Fitting a minibinder to a ricin-type domain

The binder covers a loop-rich patch on a RICIN domain-containing protein from Actinoplanes. One target loop offers two valines among asparagines and aspartates, while nearby strands and a second loop add a phenylalanine, a glutamine and two arginines.

Target sequence: MVPPAADRVGRILGVGGLCLDLNGAVAVDDNHIQVFTCNDTAAQRWTVAADGTLRVMGKCAVAADDGTVRITGCDGRPAAQWRAGGNGTLLQLATGDCLTDPGSGTRSGTGVRIEDCSGAERQRWQLP

Starting binder, 64 residues: MTDEEFQEFKTRALRTLAVLYVRAEARGEPEKADAFRIAIRDAGGSDDPELVRRIMREAREVAR

Predicted starting complex, target first:
Amino acid sequence: MVPPAADRVGRILGVGGLCLDLNGAVAVDDNHIQVFTCNDTAAQRWTVAADGTLRVMGKCAVAADDGTVRITGCDGRPAAQWRAGGNGTLLQLATGDCLTDPGSGTRSGTGVRIEDCSGAERQRWQLP
Amino acid sequence: MTDEEFQEFKTRALRTLAVLYVRAEARGEPEKADAFRIAIRDAGGSDDPELVRRIMREAREVAR
Repeated sequence: MVPPAADRVGRILGVGGLCLDLNGAVAVDDNHIQVFTCNDTAAQRWTVAADGTLRVMGKCAVAADDGTVRITGCDGRPAAQWRAGGNGTLLQLATGDCLTDPGSGTRSGTGVRIEDCSGAERQRWQLP
Repeated sequence: MTDEEFQEFKTRALRTLAVLYVRAEARGEPEKADAFRIAIRDAGGSDDPELVRRIMREAREVAR
């Protein structure tokens, strides 16, 4: 196996300076991931893990069939695999789509989605 | 209500639902726990305060 990169822990910043956030800090499966005003809580402390998962509060971010991003148990499913791409993109490996703030950084509390990768700033993220 | 007031209301609603969820799991009540999990999903994904209010009212009925 290629030696893994170390886990990186911290905030994930989107366009407009909003933070990737677990809605309400509620670590219950199927709850939504959103962008929110940065607040230094556990809901915004992400592990960008060497195994390709994005983790928050002990759960894994997963792309759902409806294009939203939820949490689930970290069970190795392909919908929970993410890759940092060039220009700050976060690629969802099962779909080939990019993590997206559909509000383009204008609204705290906007649920994130996966969408076709376009190179737009609303698909750019600063990782820890 | 303002966007800020709605987000605070939704956060409180989600936290209440989370308490109900954890309690249902601890009591071995999987149908109730599943109802609360669905309520969290639907409330969390909503921008409509009236839908969140209805979800909370129904969740409290399930919790009785």

The binder's first helix rests Q7, L14, A18 and Y21 against target F36, N23, V26 and V28, respectively. Its second helix contributes R37, I40, R41 and G44, and the following loop adds D47.

The structures and the effect of every substitution are inferred by computation, not measured. Each variant is made from and compared with the parent sequence, the best design so far, which changes only when a variant improves on it.

The Q7E, R37T and I40E variant, set against the starting sequence, is predicted to be a far weaker binder. No reliable pose emerges. Binder Q7 had touched target F36, R37 had formed a salt bridge with target D30, and I40 had covered target V26, V28 and N31. Removing a positive charge and adding a negative one beside this partly greasy, acidic loop is plausibly costly.

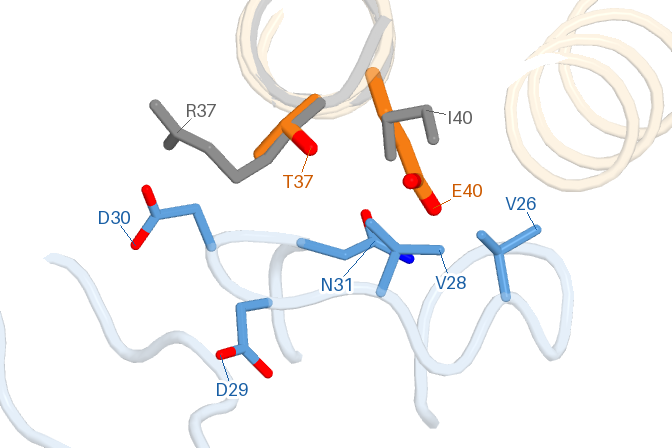
I40E and R37T laid onto the parent pose near target V26, V28 and D30, with old side chains gray, new ones orange and target residues blue. Throughout, dashed lines are the polar contacts of just the one model drawn; some don't hold up in repeat predictions, and the text doesn't count them.

The sequence containing I40V is predicted to bind more tightly. Valine, one carbon smaller, stays against target V28 and N31 but loses V26. The contacts alone do not explain the gain, though a smaller side chain may let the second helix settle more comfortably. I40V is carried forward.

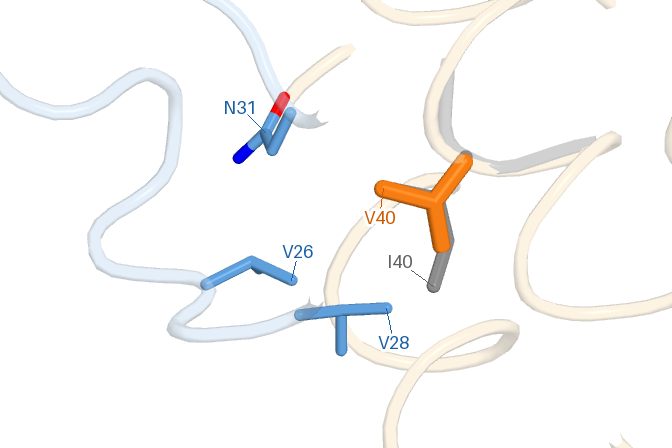
I40V beside target V26, V28 and N31.

Relative to the parent sequence, R15Q, L17I and D47Y make the modelled interaction stronger. In the first helix, Q15 preserves a hydrogen bond to the backbone of target G24, and position 17 has no steady contact before or after. In the binder's loop, Y47 trades a salt bridge with target R107 for a hydrogen bond to the backbone of target G111. Binder V40 also picks up target V26. All three substitutions are kept, with no way to divide the credit.

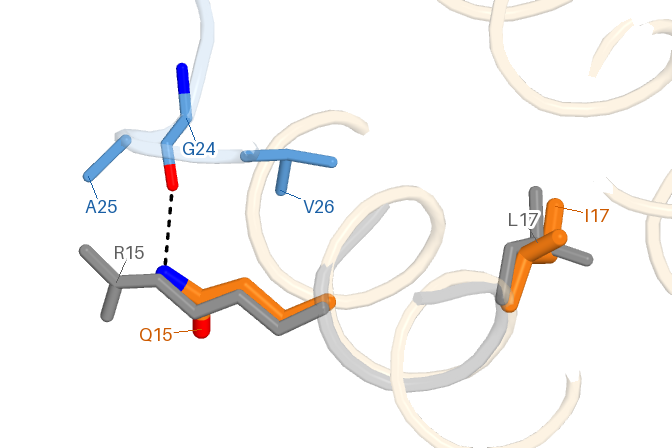
R15Q and L17I with target G24, A25 and V26.

Together, D3N, Q15L and Y47F seem to diminish predicted affinity sharply, leaving the binder's placement uncertain. Each removes a polar feature: the charge that paired binder D3 with target R107, the amide that reached target G24, and the hydroxyl that presumably bonded to target G111. Any of these losses could matter.

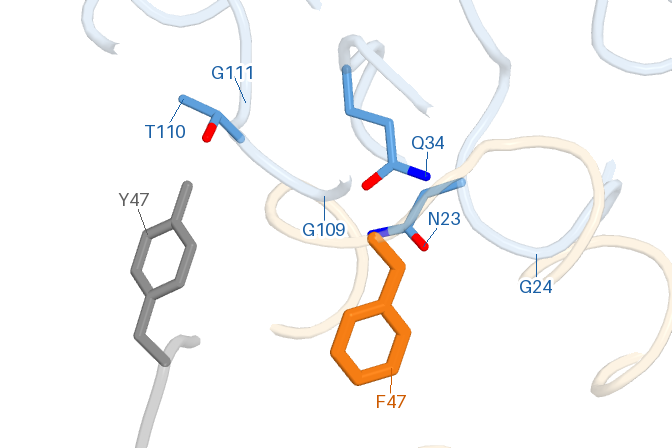
Y47F laid onto the parent pose near target G109, T110 and G111.

The K10Q variant, set against the parent sequence, is a much weaker binder in the prediction. It has no dependable pose, although K10, on the first helix, only grazed target N23. So faint a contact does not explain the loss, but length or positive charge may matter here.

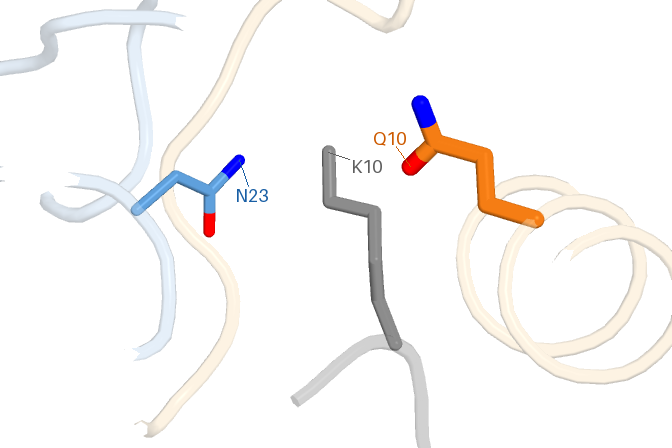
K10Q laid onto the parent pose beside target N23.

The sequence containing F9L, K10R and I38L is expected to bind more tightly. Where lysine brushed target N23, R10 hydrogen bonds to target Q34 and the backbone of G109, as arginine's broad, donor-rich tip is well suited to do. Binder positions 9 and 38 make no lasting contact in either form, so R10 is a plausible contributor, though it is not tested alone. All three join the parent sequence.

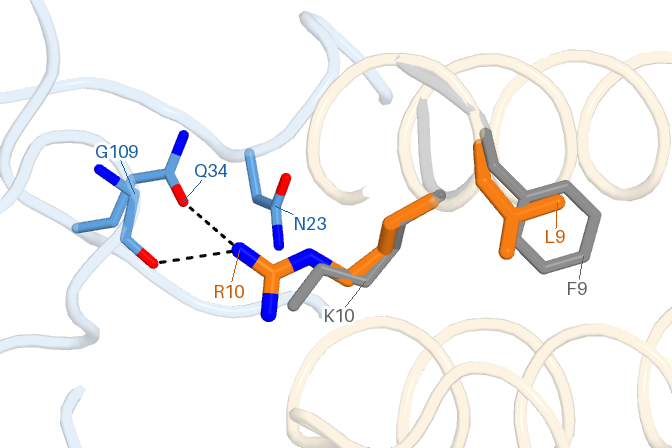
K10R and F9L with target N23, Q34 and G109.

Relative to this new parent sequence, R12E, V40I and G45D make the computed interaction weaker. Binder position 12 stays out of contact, and I40 meets the same three target residues as valine. In the second helix, D45 replaces glycine's backbone hydrogen bond to target H32 with a side-chain one and adds a salt bridge to target R70. Extra contacts do not guarantee a gain, and the return to isoleucine may undo the earlier benefit of valine.

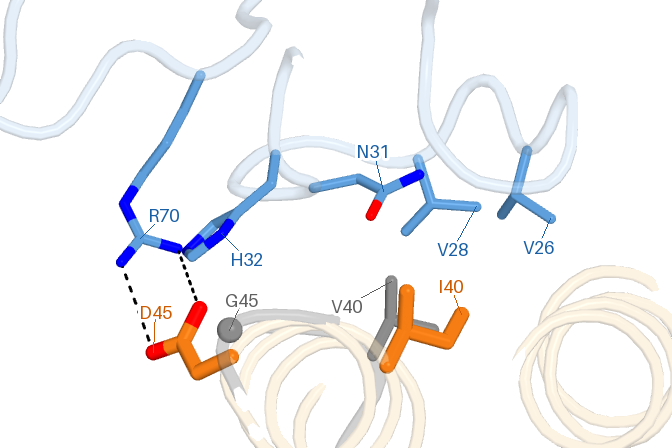
V40I and G45D with target V26, V28, H32 and R70.

R37N, V40T and G45S seem to cut predicted affinity steeply, and no clear pose remains. All three lie in the second helix. Asparagine cannot keep the salt bridge to target D30, threonine brings a hydroxyl toward the target's valines, and serine adds bulk where glycine bonded to target H32.

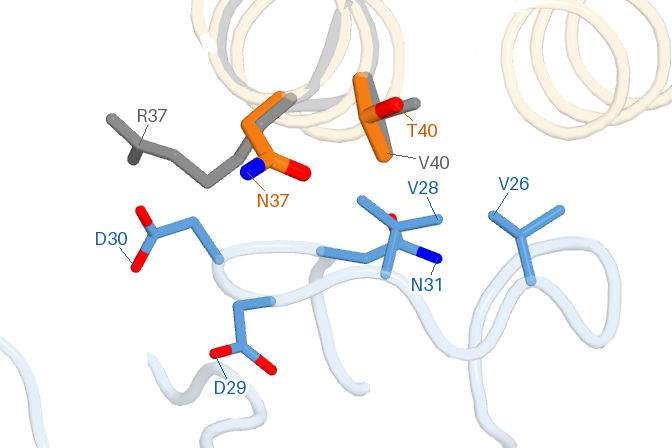
R37N and V40T laid onto the parent pose near target V26, V28 and D30.

The R10M, Q15N and R37W variant is modelled as a far weaker binder than the parent sequence. Its position on the target is unresolved. Methionine cannot supply arginine's hydrogen bonds to target Q34 and G109, asparagine may fall short of target G24, and tryptophan offers target D30 no countercharge.

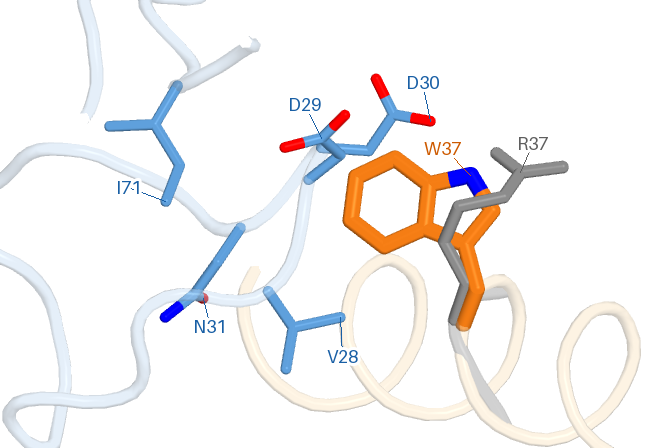
R37W laid onto the parent pose near target V28, D29 and D30.

The sequence containing Q7D, G45P and Y47G is predicted to bind much more loosely. Binder D7 still lies against target F36. P45 touches target N23, H32 and G111 but loses glycine's backbone hydrogen bond to H32, while G47 gives up tyrosine's bond to G111. Elsewhere, binder R10 exchanges target G109 for N23, and binder R41 parts from target R70. The new packing apparently cannot make up for the disturbed hydrogen bonds.

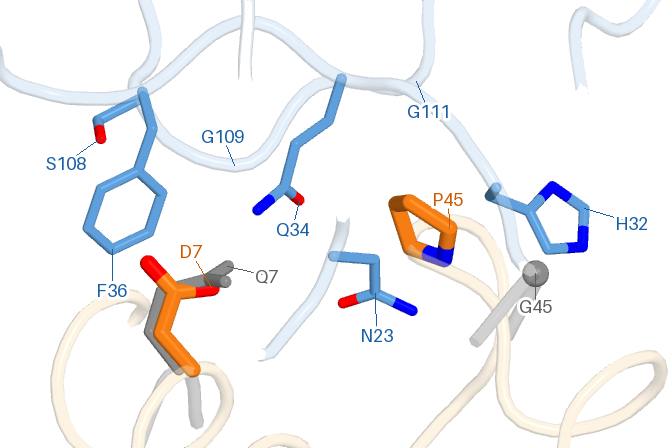
Q7D and G45P with target N23, H32, F36 and G111.

Compared with the parent sequence, Q7Y, L14Y and V40L make the predicted interaction far weaker, with no trustworthy pose. The original residues sat against target F36, N23 and the valine pair, respectively. Every replacement is larger, so crowding is a reasonable guess.

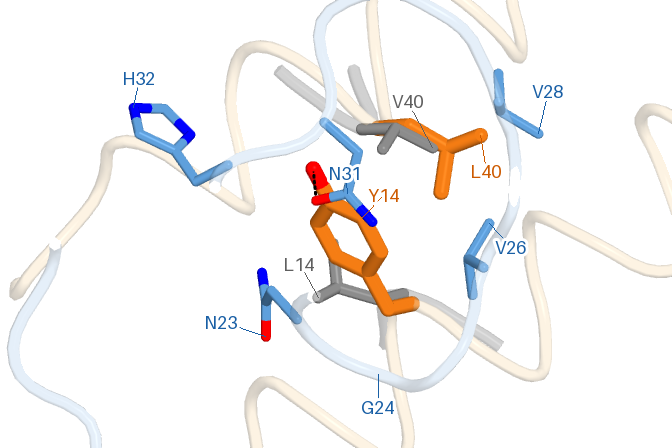
L14Y and V40L with target N23, V26, V28 and N31.

R37A, R41N and G45N seem to diminish computed affinity greatly, and the binder finds no convincing placement. Both arginines had contacted target D30, so the second helix loses two positive charges facing the acidic loop. Any relief from separating the like charges of binder R41 and target R70 appears insufficient, and N45 may also disturb the backbone bond to target H32.

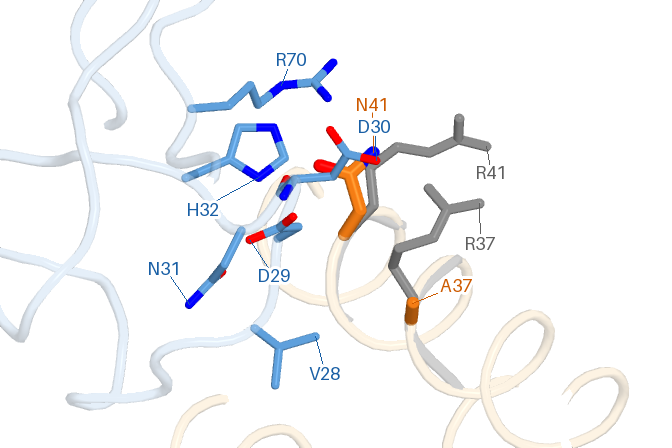
R41N and R37A laid onto the parent pose near target D29, D30 and R70.

The Q7G, R10H and G44T variant, set against the parent sequence, is expected to be a far weaker binder. Its pose is uncertain. Glycine removes the side chain that met target F36, histidine is probably too short to span target Q34 and G109, and threonine may crowd the spot where the binder's backbone bonded to target N23.

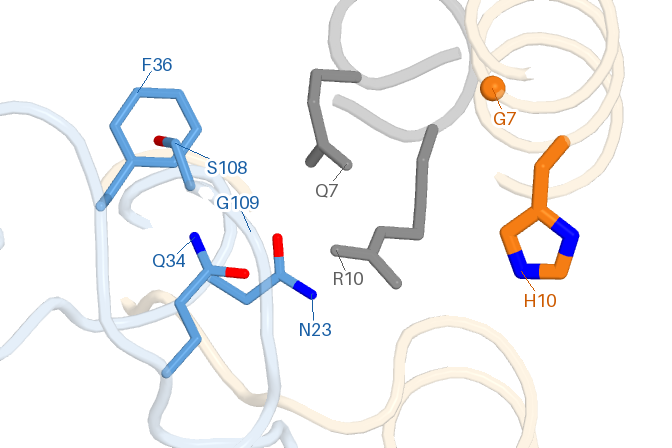
Q7G and R10H laid onto the parent pose near target Q34, F36 and G109.

The sequence containing Q15W, A18S and R37W is modelled to bind much more loosely, without a settled pose. Bulky rings replace the binder's polar links to target G24 and D30, and serine puts a hydroxyl where alanine met target V26. Each looks like a poor chemical match, but their effects cannot be separated.

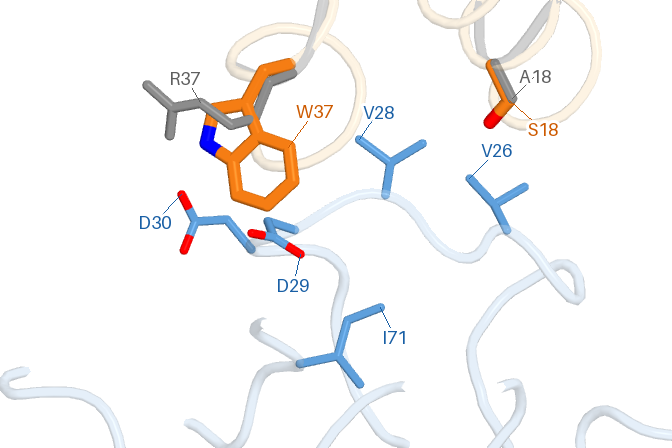
R37W and A18S laid onto the parent pose near target V26, V28 and D30.

Relative to the parent sequence, L14Y, A18T and G45D make the computed interaction much weaker. The binder cannot be placed reliably. Since D45 allowed a pose earlier, suspicion leans toward the larger, more polar first-helix residues facing target N23 and V26, though aspartate may contribute too.

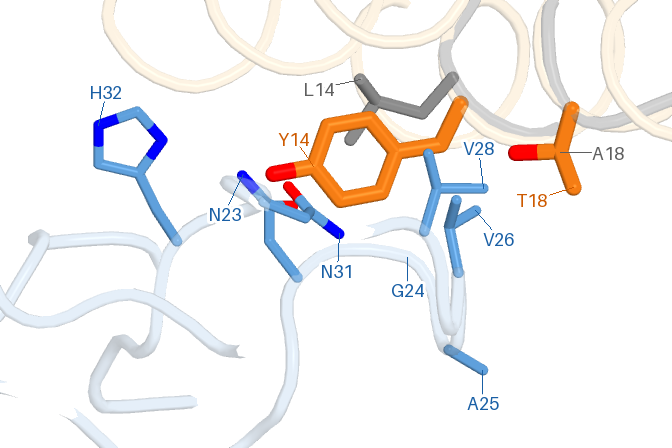
L14Y and A18T laid onto the parent pose near target N23, G24 and V26.

V40A seems to diminish predicted affinity severely. Valine nestled against target V26, V28 and N31, whereas alanine only skims N31. A lone methyl group is probably too small to cover this hydrophobic spot, and the parent sequence keeps V40.

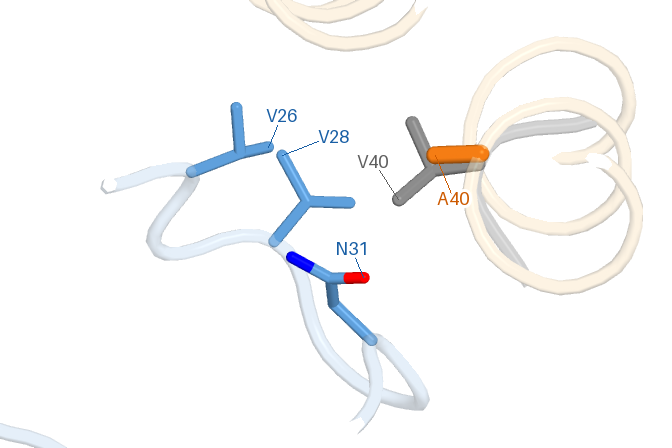
V40A beside target V26, V28 and N31.

The best design overall carries F9L, K10R, R15Q, L17I, I38L, I40V and D47Y. Its interface is confidently modelled, and it is predicted to bind far better than the starting sequence.

Final binder: MTDEEFQELRTRALQTIAVLYVRAEARGEPEKADAFRLAVRDAGGSYDPELVRRIMREAREVAR

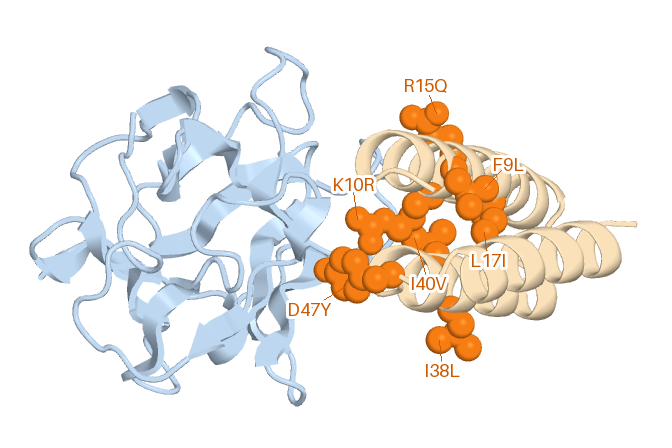
The final complex, with the target pale blue, the binder pale orange and side chains that differ from the start shown as orange spheres.

The predictions favor a binder that meets target V26 and V28 with closely sized hydrophobic side chains. The clearest evidence is at binder position 40, where valine beats isoleucine and far outperforms alanine, with A18 and Y21 covering the same target pair. Position 10 appears to need a long, positive side chain: glutamine alone is very costly, while arginine reaches target Q34 and G109.

Evidence elsewhere comes from combined substitutions and is less certain. It favors keeping binder R37 and R41 beside target D30, D3 beside target R107, and Q7 and L14 against target F36 and N23. It also favors hydrogen bonds from Q15 and Y47 to the target's backbone, and glycines at 44 and 45, where the binder's own backbone meets target N23 and H32. The changes to avoid are adding bulk at these close contacts, placing polar groups against the valine pair, and removing the positive charges that face the acidic loop.